# Designing a Minibinder for a Leptolyngbya OmpR/PhoB-Type Domain

How does a small protein grip a surface that mixes positive charges with aromatic rings? Charged groups need partners to make up for the water they lose, while rings need neighbors of a complementary shape. Such a surface occurs on this target, an OmpR/PhoB-type domain-containing protein from an unclassified Leptolyngbya. All structures and outcomes here are computed predictions, unverified by measurement.

The target, possibly one domain of a longer protein: MARQARSETLMLEDLFLKSGRSTIVDYQTMKDCVGIDLREKRYLMRSVKRRLWNLHQICVSPVQDKGYYIHG

The starting binder, a helical protein of 89 residues: SATKEELEFVKKQKALFKEIDAAVKAANNGGYSIKDQDEVYDSAVLNTEDIIKKLKNLPHAGEFSGLIKEYEGYLANYKKKAKELKALQ

Here is the predicted structure of the unmutated complex.
């Protein structure tokens, strides 16, 4: 059964999946992907992090002034 | 006693918890802003709660009570730290 999610959430999820563990997805790359500076709309990352953890067992965390590190 | 499937699942949860703790350690050691540290701890709370819930739902959860108690200790610490970080903002 499909769950509804914002298109930005799904696009960012795919970006993180394609980037791979032990990499950083910088804020500019995220902005190029979804047209949003995630520092300005940080709440969008809550759903992205929840999906990455629940569906893919991927932990991500912010790296100051760079973006998000993908652990593992 | 715990099944082979349960033991493999617990092994996976231990590996996932190591990733949570690595993120917390990176936030503590890496010059993170208070806001970024808070985000790391909020995620650690949610993800550790998920692990504890899954362990408690195992058919033989009682065999893992020591591990569950250990993770509940980490969770309490993560919640306390998250609260302290929010107070600094």

Every swap is made in the binder. Each variant is built from and compared with the template, meaning the best design so far.

## Glu19 to Met and Glu39 to Gln

In this variant, the binder's predicted hold on the target is far weaker, and no reliable placement emerges. Glu19, in helix 1, only grazes the target. Glu39, in helix 2, forms salt bridges with the target's Arg42 and Lys49 and a hydrogen bond with its Tyr68. Glutamine has a similar shape but no charge, a plausible cause of the loss, though Met19 may contribute.

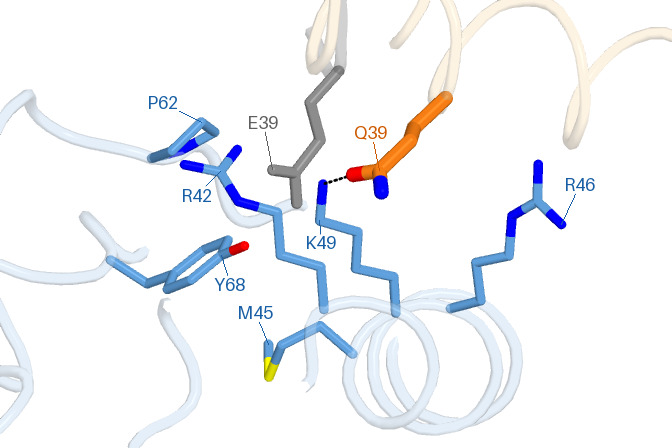
Glu39 to Gln near target Arg42, Lys49 and Tyr68, with the old side chain gray, the new one orange and target residues blue. Here and below, any dashes link polar atoms that lie close in one sampled model; only those that persist from model to model count as bonds in the text.

## Leu16 to Phe, Lys35 to Gly, Asp36 to Glu and Glu39 to Met

Predicted binding goes down sharply, again without a dependable arrangement of the chains. Methionine cannot replace the salt bridges of Glu39, and glutamate lengthens the side chain that Asp36 offers to the target's Arg42. Glycine may also loosen helix 2, while phenylalanine adds bulk to helix 1. These effects cannot be separated here.

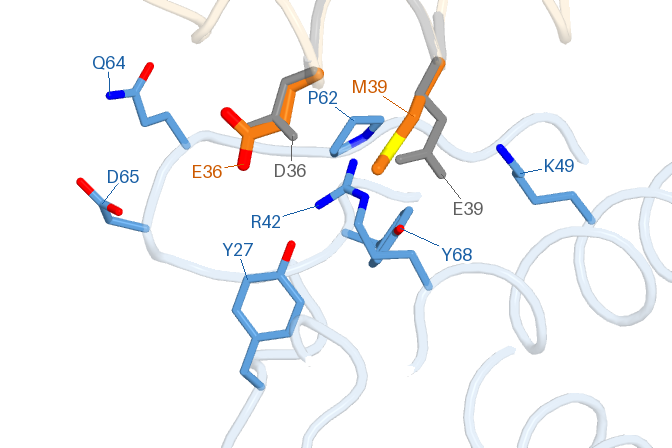
Glu39 to Met and Asp36 to Glu, overlaid on the template's pose near target Arg42, Lys49, Pro62 and Tyr68.

## Leu16 to Phe

If this swap were made alone, binding would probably be severely compromised. Leu16 rests against the target's Trp53 and Gln57, whereas the phenylalanine variant finds no convincing position on the target. A rigid ring presumably fits poorly where leucine sits, even though both are hydrophobic. This swap could by itself account for the previous result.

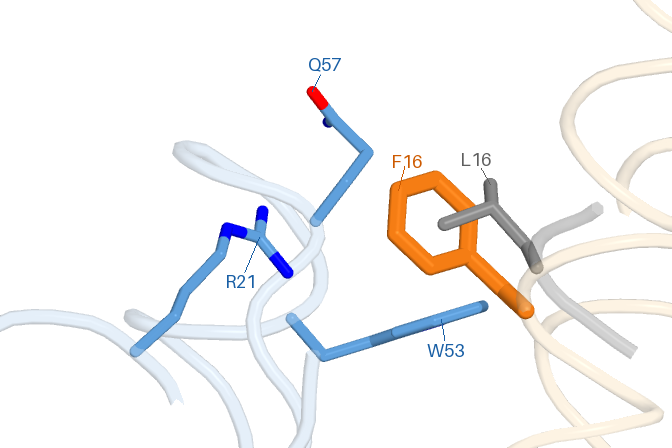
Leu16 to Phe beside target Arg21, Trp53 and Gln57.

## Lys35 to Glu and Lys79 to Gln

With these swaps, the modelled complex seems more tightly bound. Lys35 lies against the target's Arg42, putting like charges together. Glu35 only brushes that arginine, so relief of repulsion is a likelier explanation than a new bond. Position 79, in helix 3, makes no lasting contact, though an indirect effect is possible.

The binder also shifts. Leu16 leaves the target's Trp53 for Gly72, Glu19 gains a hydrogen bond to the target's Tyr69, and the binder's Tyr32 and Ser33 lose hydrogen bonds. Both swaps enter the template.

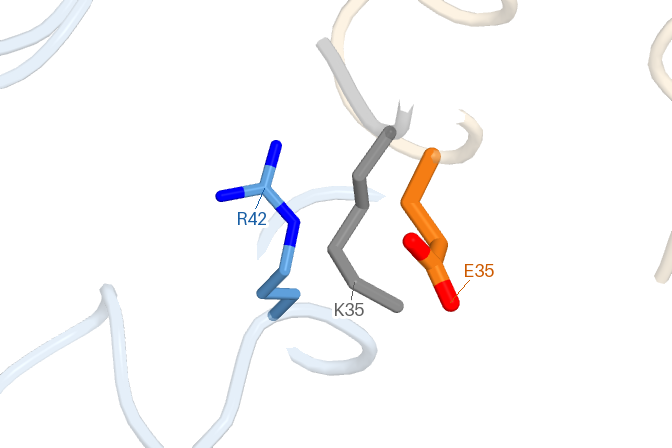
Lys35 to Glu beside target Arg42.

## Gln13 to Arg and Gly30 to Asn

When you put these swaps into the binder, predicted affinity rises. The contacts do not explain why. Position 13 has no persistent partner before or after, and loop position 30 keeps its backbone hydrogen bond to the target's Gln64. Both swaps are carried forward.

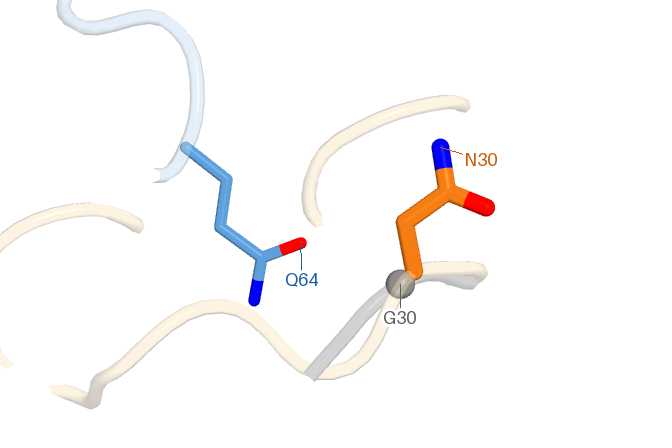
Gly30 to Asn beside target Gln64.

## Leu46 to His

Under this swap, computed affinity moves steeply downward. Either side chain, projecting from helix 2, lies against the target's Trp53, but histidine is more polar and gains no hydrogen bond in compensation. Helix 1 also rearranges its contacts, with Glu19 losing the target's Tyr69. Histidine seems poorly accommodated in this template.

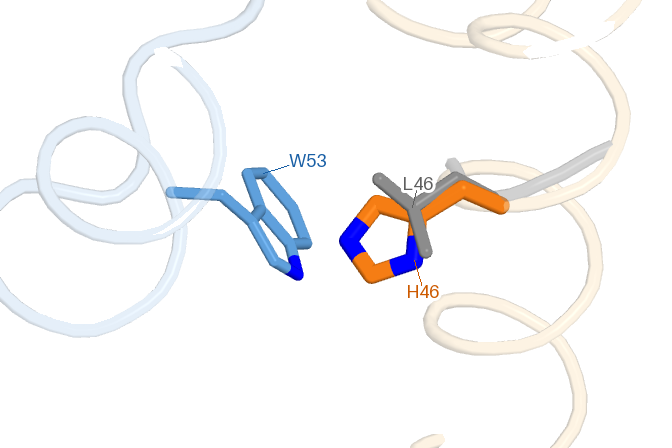
Leu46 to His beside target Trp53, with the old binder overlaid on the new pose.

## Leu7 to Lys and Leu46 to His

In this variant, the modelled hold on the target is again much weaker. Position 7 stays out of the interface. His46 now hydrogen bonds to the target's Trp53, and Glu35 forms a salt bridge with its Arg42, but Leu16 and Asn30 lose their contacts with the target's Gly72 and Gln64, respectively. New polar bonds do not guarantee a better overall fit.

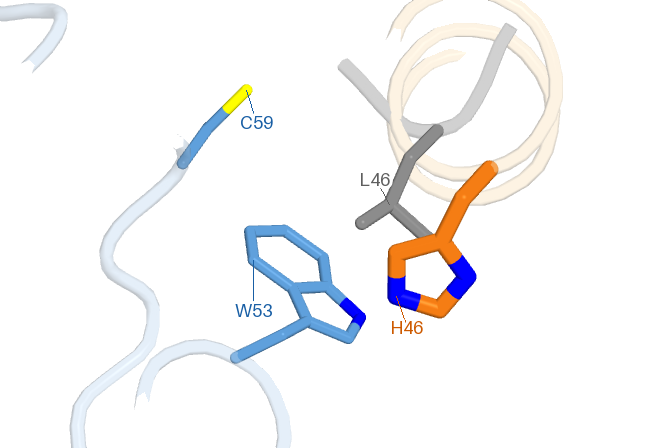
Leu46 to His near target Trp53 and Cys59.

## Leu16 to Ile

Predicted binding goes down by a wide margin. Leu16 touches the target's Gly72, whereas Ile16 meets Trp53 in a shifted pose. Ser43 and Asp50 of the binder gain hydrogen bonds, but Glu19 loses those to the target's Tyr69 and Gly72 backbone. Isoleucine has leucine's volume but branches closer to the backbone. Together with the phenylalanine result, this suggests that shape matters at position 16.

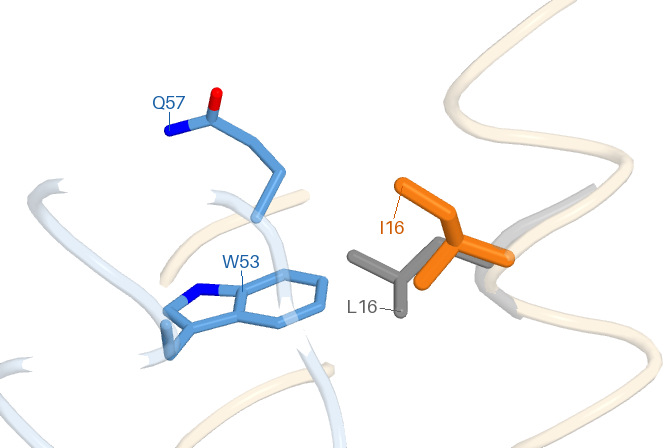
Leu16 to Ile near target Trp53 and Gln57, with the old binder overlaid on the new pose.

## Asn47 to Pro

If this swap were made, binding would probably improve. Asn47 touches the target's Cys59, and Pro47 contacts Trp53 as well. Leu16 returns to that tryptophan and Ile20 reaches the cysteine, although some contacts elsewhere lapse, including the Asn30 hydrogen bond. Proline usually strains a helix, but here its compact, nonpolar ring appears to suit the hydrophobic patch well enough to offset any cost. Pro47 joins the template.

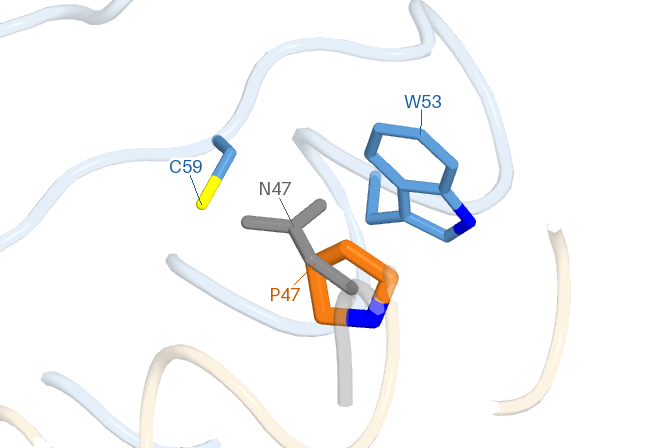
Asn47 to Pro near target Trp53 and Cys59, with the old binder overlaid on the new pose.

## Lys12 to Arg

With this swap, the modelled complex seems about as tightly bound as before. The positive charge on helix 1 is conserved, and neither side chain engages the target consistently. The template keeps lysine.

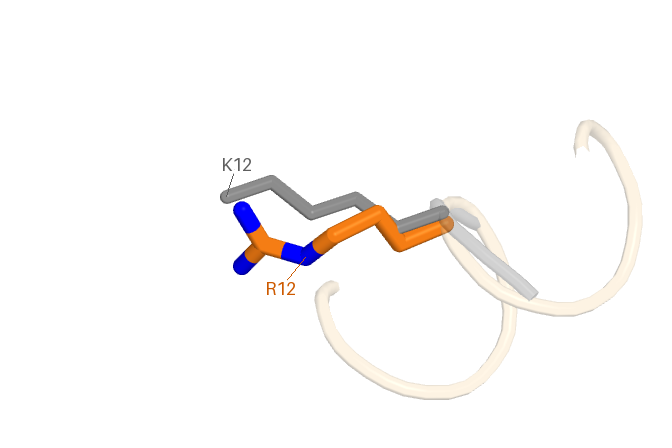
Lys12 to Arg, with no target residue close enough to draw.

## Asp36 to Asn

When you put asparagine here, predicted affinity falls drastically, and the binder's position becomes uncertain. Asp36 forms a salt bridge with the target's Arg42. Asparagine cannot preserve that pairing and may offer nothing useful in its place. This does not establish that every neutral side chain would fare alike.

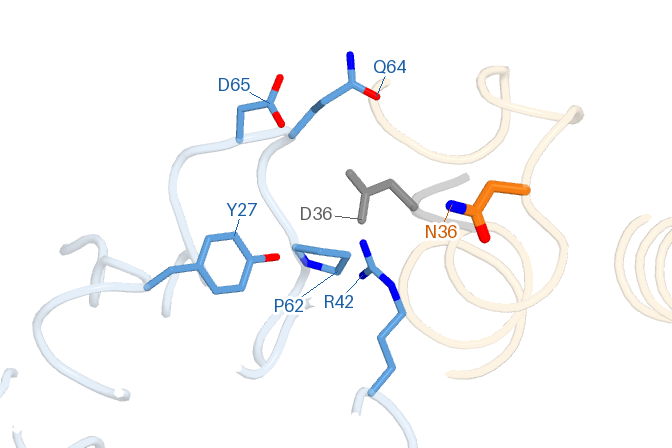
Asp36 to Asn, overlaid on the template's pose near target Arg42, Pro62 and Gln64.

## Glu19 to Ile and Glu39 to Asp

Under these swaps, expected affinity moves far downward. Asp39 retains the partners of Glu39, including the target's Arg42, Lys49 and Tyr68. Ile19 still touches the target's His71 but cannot make the hydrogen bonds that Glu19 forms with Tyr69, His71 and the Gly72 backbone. The contacts therefore point to position 19, although the shorter reach of aspartate could also matter.

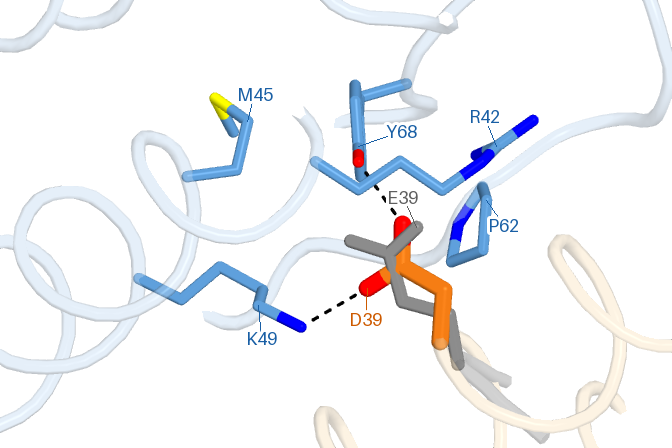
Glu39 to Asp near target Arg42, Lys49, Pro62 and Tyr68.

## Leu46 to Ala and Asp50 to Ser

In this variant, the predicted hold on the target is weaker. Leu46 covers the target's Arg50 and Trp53, while alanine scarcely reaches the tryptophan. Ser50 stays against that ring but lacks the hydrogen bond made by the binder's Asp50. The binder's Asp42 also loses a salt bridge to the target's Lys49. Shortening both side chains probably leaves Trp53 less well enclosed.

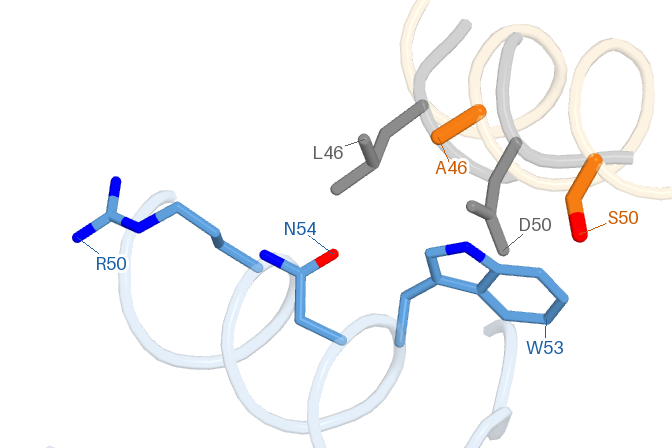
Leu46 to Ala and Asp50 to Ser near target Arg50, Trp53 and Asn54.

## Lys12 to Arg, Val24 to Leu, Asp36 to Thr and Leu46 to His

Predicted binding goes up. Thr36 gives up the salt bridge to the target's Arg42, but nestles against its Pro62 and Gln64 and hydrogen bonds to the latter. Negative charge is thus dispensable at position 36 in this setting, perhaps because threonine finds contacts that asparagine could not.

His46 keeps leucine's contacts with the target's Arg50 and Trp53 and adds a hydrogen bond to its Asn54. Pro47, absent from the earlier histidine variants, may help position it. Leu24 stays clear of the target, and Arg12 approaches the like charge of the target's Arg21. No single swap can be credited, and all four enter the template.

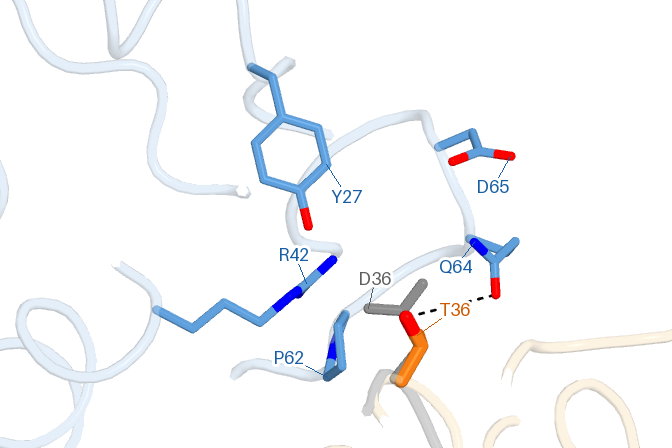
Asp36 to Thr near target Arg42, Pro62 and Gln64.

## Ile20 to Leu and Glu39 to Asn

If these swaps were made, binding would probably be badly compromised. Short, neutral Asn39 still touches the target's Pro62 but loses the bonds to Arg42, Lys49 and Tyr68. Leu20 meets the target's His71 instead of Cys59. The binder's Asp42 picks up Lys49, evidently without making good the loss. The broken network at position 39 is the likelier cause, though it is not isolated.

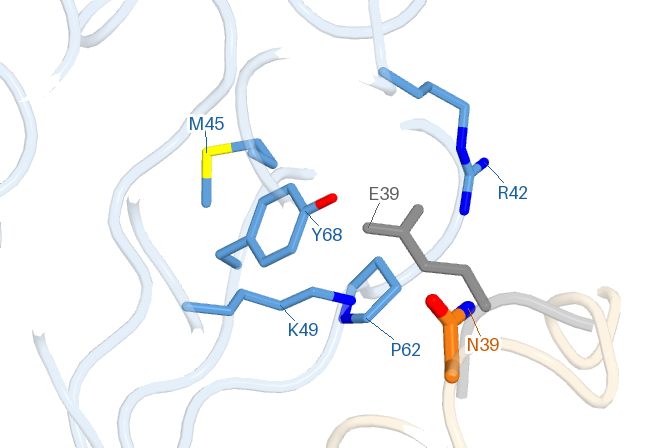
Glu39 to Asn near target Arg42, Lys49, Pro62 and Tyr68.

## Arg13 to Ala and Asp42 to Glu

With these swaps, the modelled complex seems just about as tightly bound. Arg13 only skims the target's Trp53 and Gln57, so alanine gives up little. The binder's Glu42 reaches the target's Lys49, but only marginally. The template is unchanged.

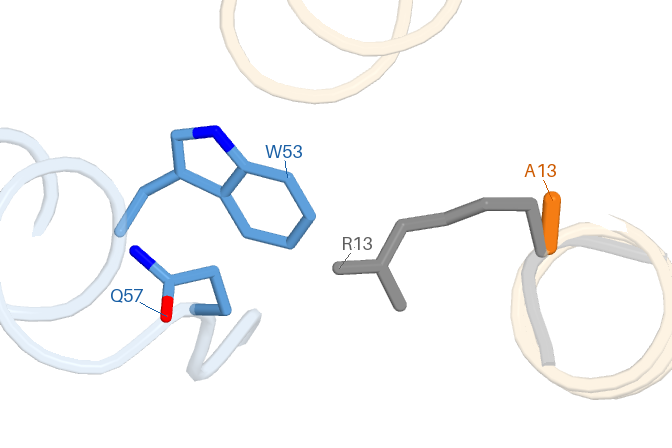
Arg13 to Ala near target Trp53 and Gln57.

## What the target favors

The best design is the variant that introduced Thr36. It carries Arg12, Arg13, Leu24, Asn30, Glu35, Thr36, His46, Pro47 and Gln79 in place of the starting residues. Its interface is confidently modelled, and its predicted binding is far better than the starting binder's.

Its sequence: SATKEELEFVKRRKALFKEIDAALKAANNNGYSIETQDEVYDSAVHPTEDIIKKLKNLPHAGEFSGLIKEYEGYLANYQKKAKELKALQ

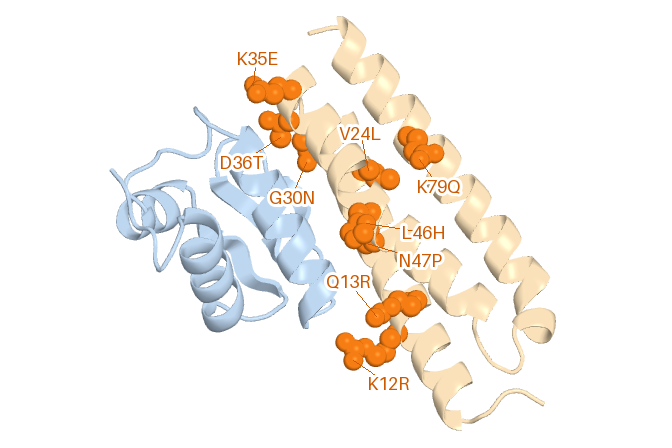
The whole final complex, with the target pale blue, the binder pale orange and side chains that differ from the start as orange spheres.

The predictions favor acidic side chains facing the target's Arg42 and Lys49. The binder's Glu39 bridges these and bonds to the target's Tyr68, and every variant replacing it fares much worse, though always with other swaps present. Glu35 supports it where lysine would bring a like charge. Nearby, the binder's Thr36 and Val40 cover the target's Pro62, while Ser33 and Thr36 bond to its Gln64.

Around the target's Trp53 and Cys59, the models favor closely fitted nonpolar side chains: the binder's Leu16, Ile20, Pro47 and Ile51. Hydrogen bonds border this patch, from the binder's Asp50 to Trp53 and from its Glu19 to the target's His71 and Gly72 backbone. Position 46 appears to need enough bulk to reach Trp53, with histidine favored only in the combination where it also bonds to the target's Asn54.

The predictions argue against phenylalanine or isoleucine at binder position 16, asparagine at 36, nonpolar replacements at 19, loss of charge at 39, and shortening 46 and 50 together.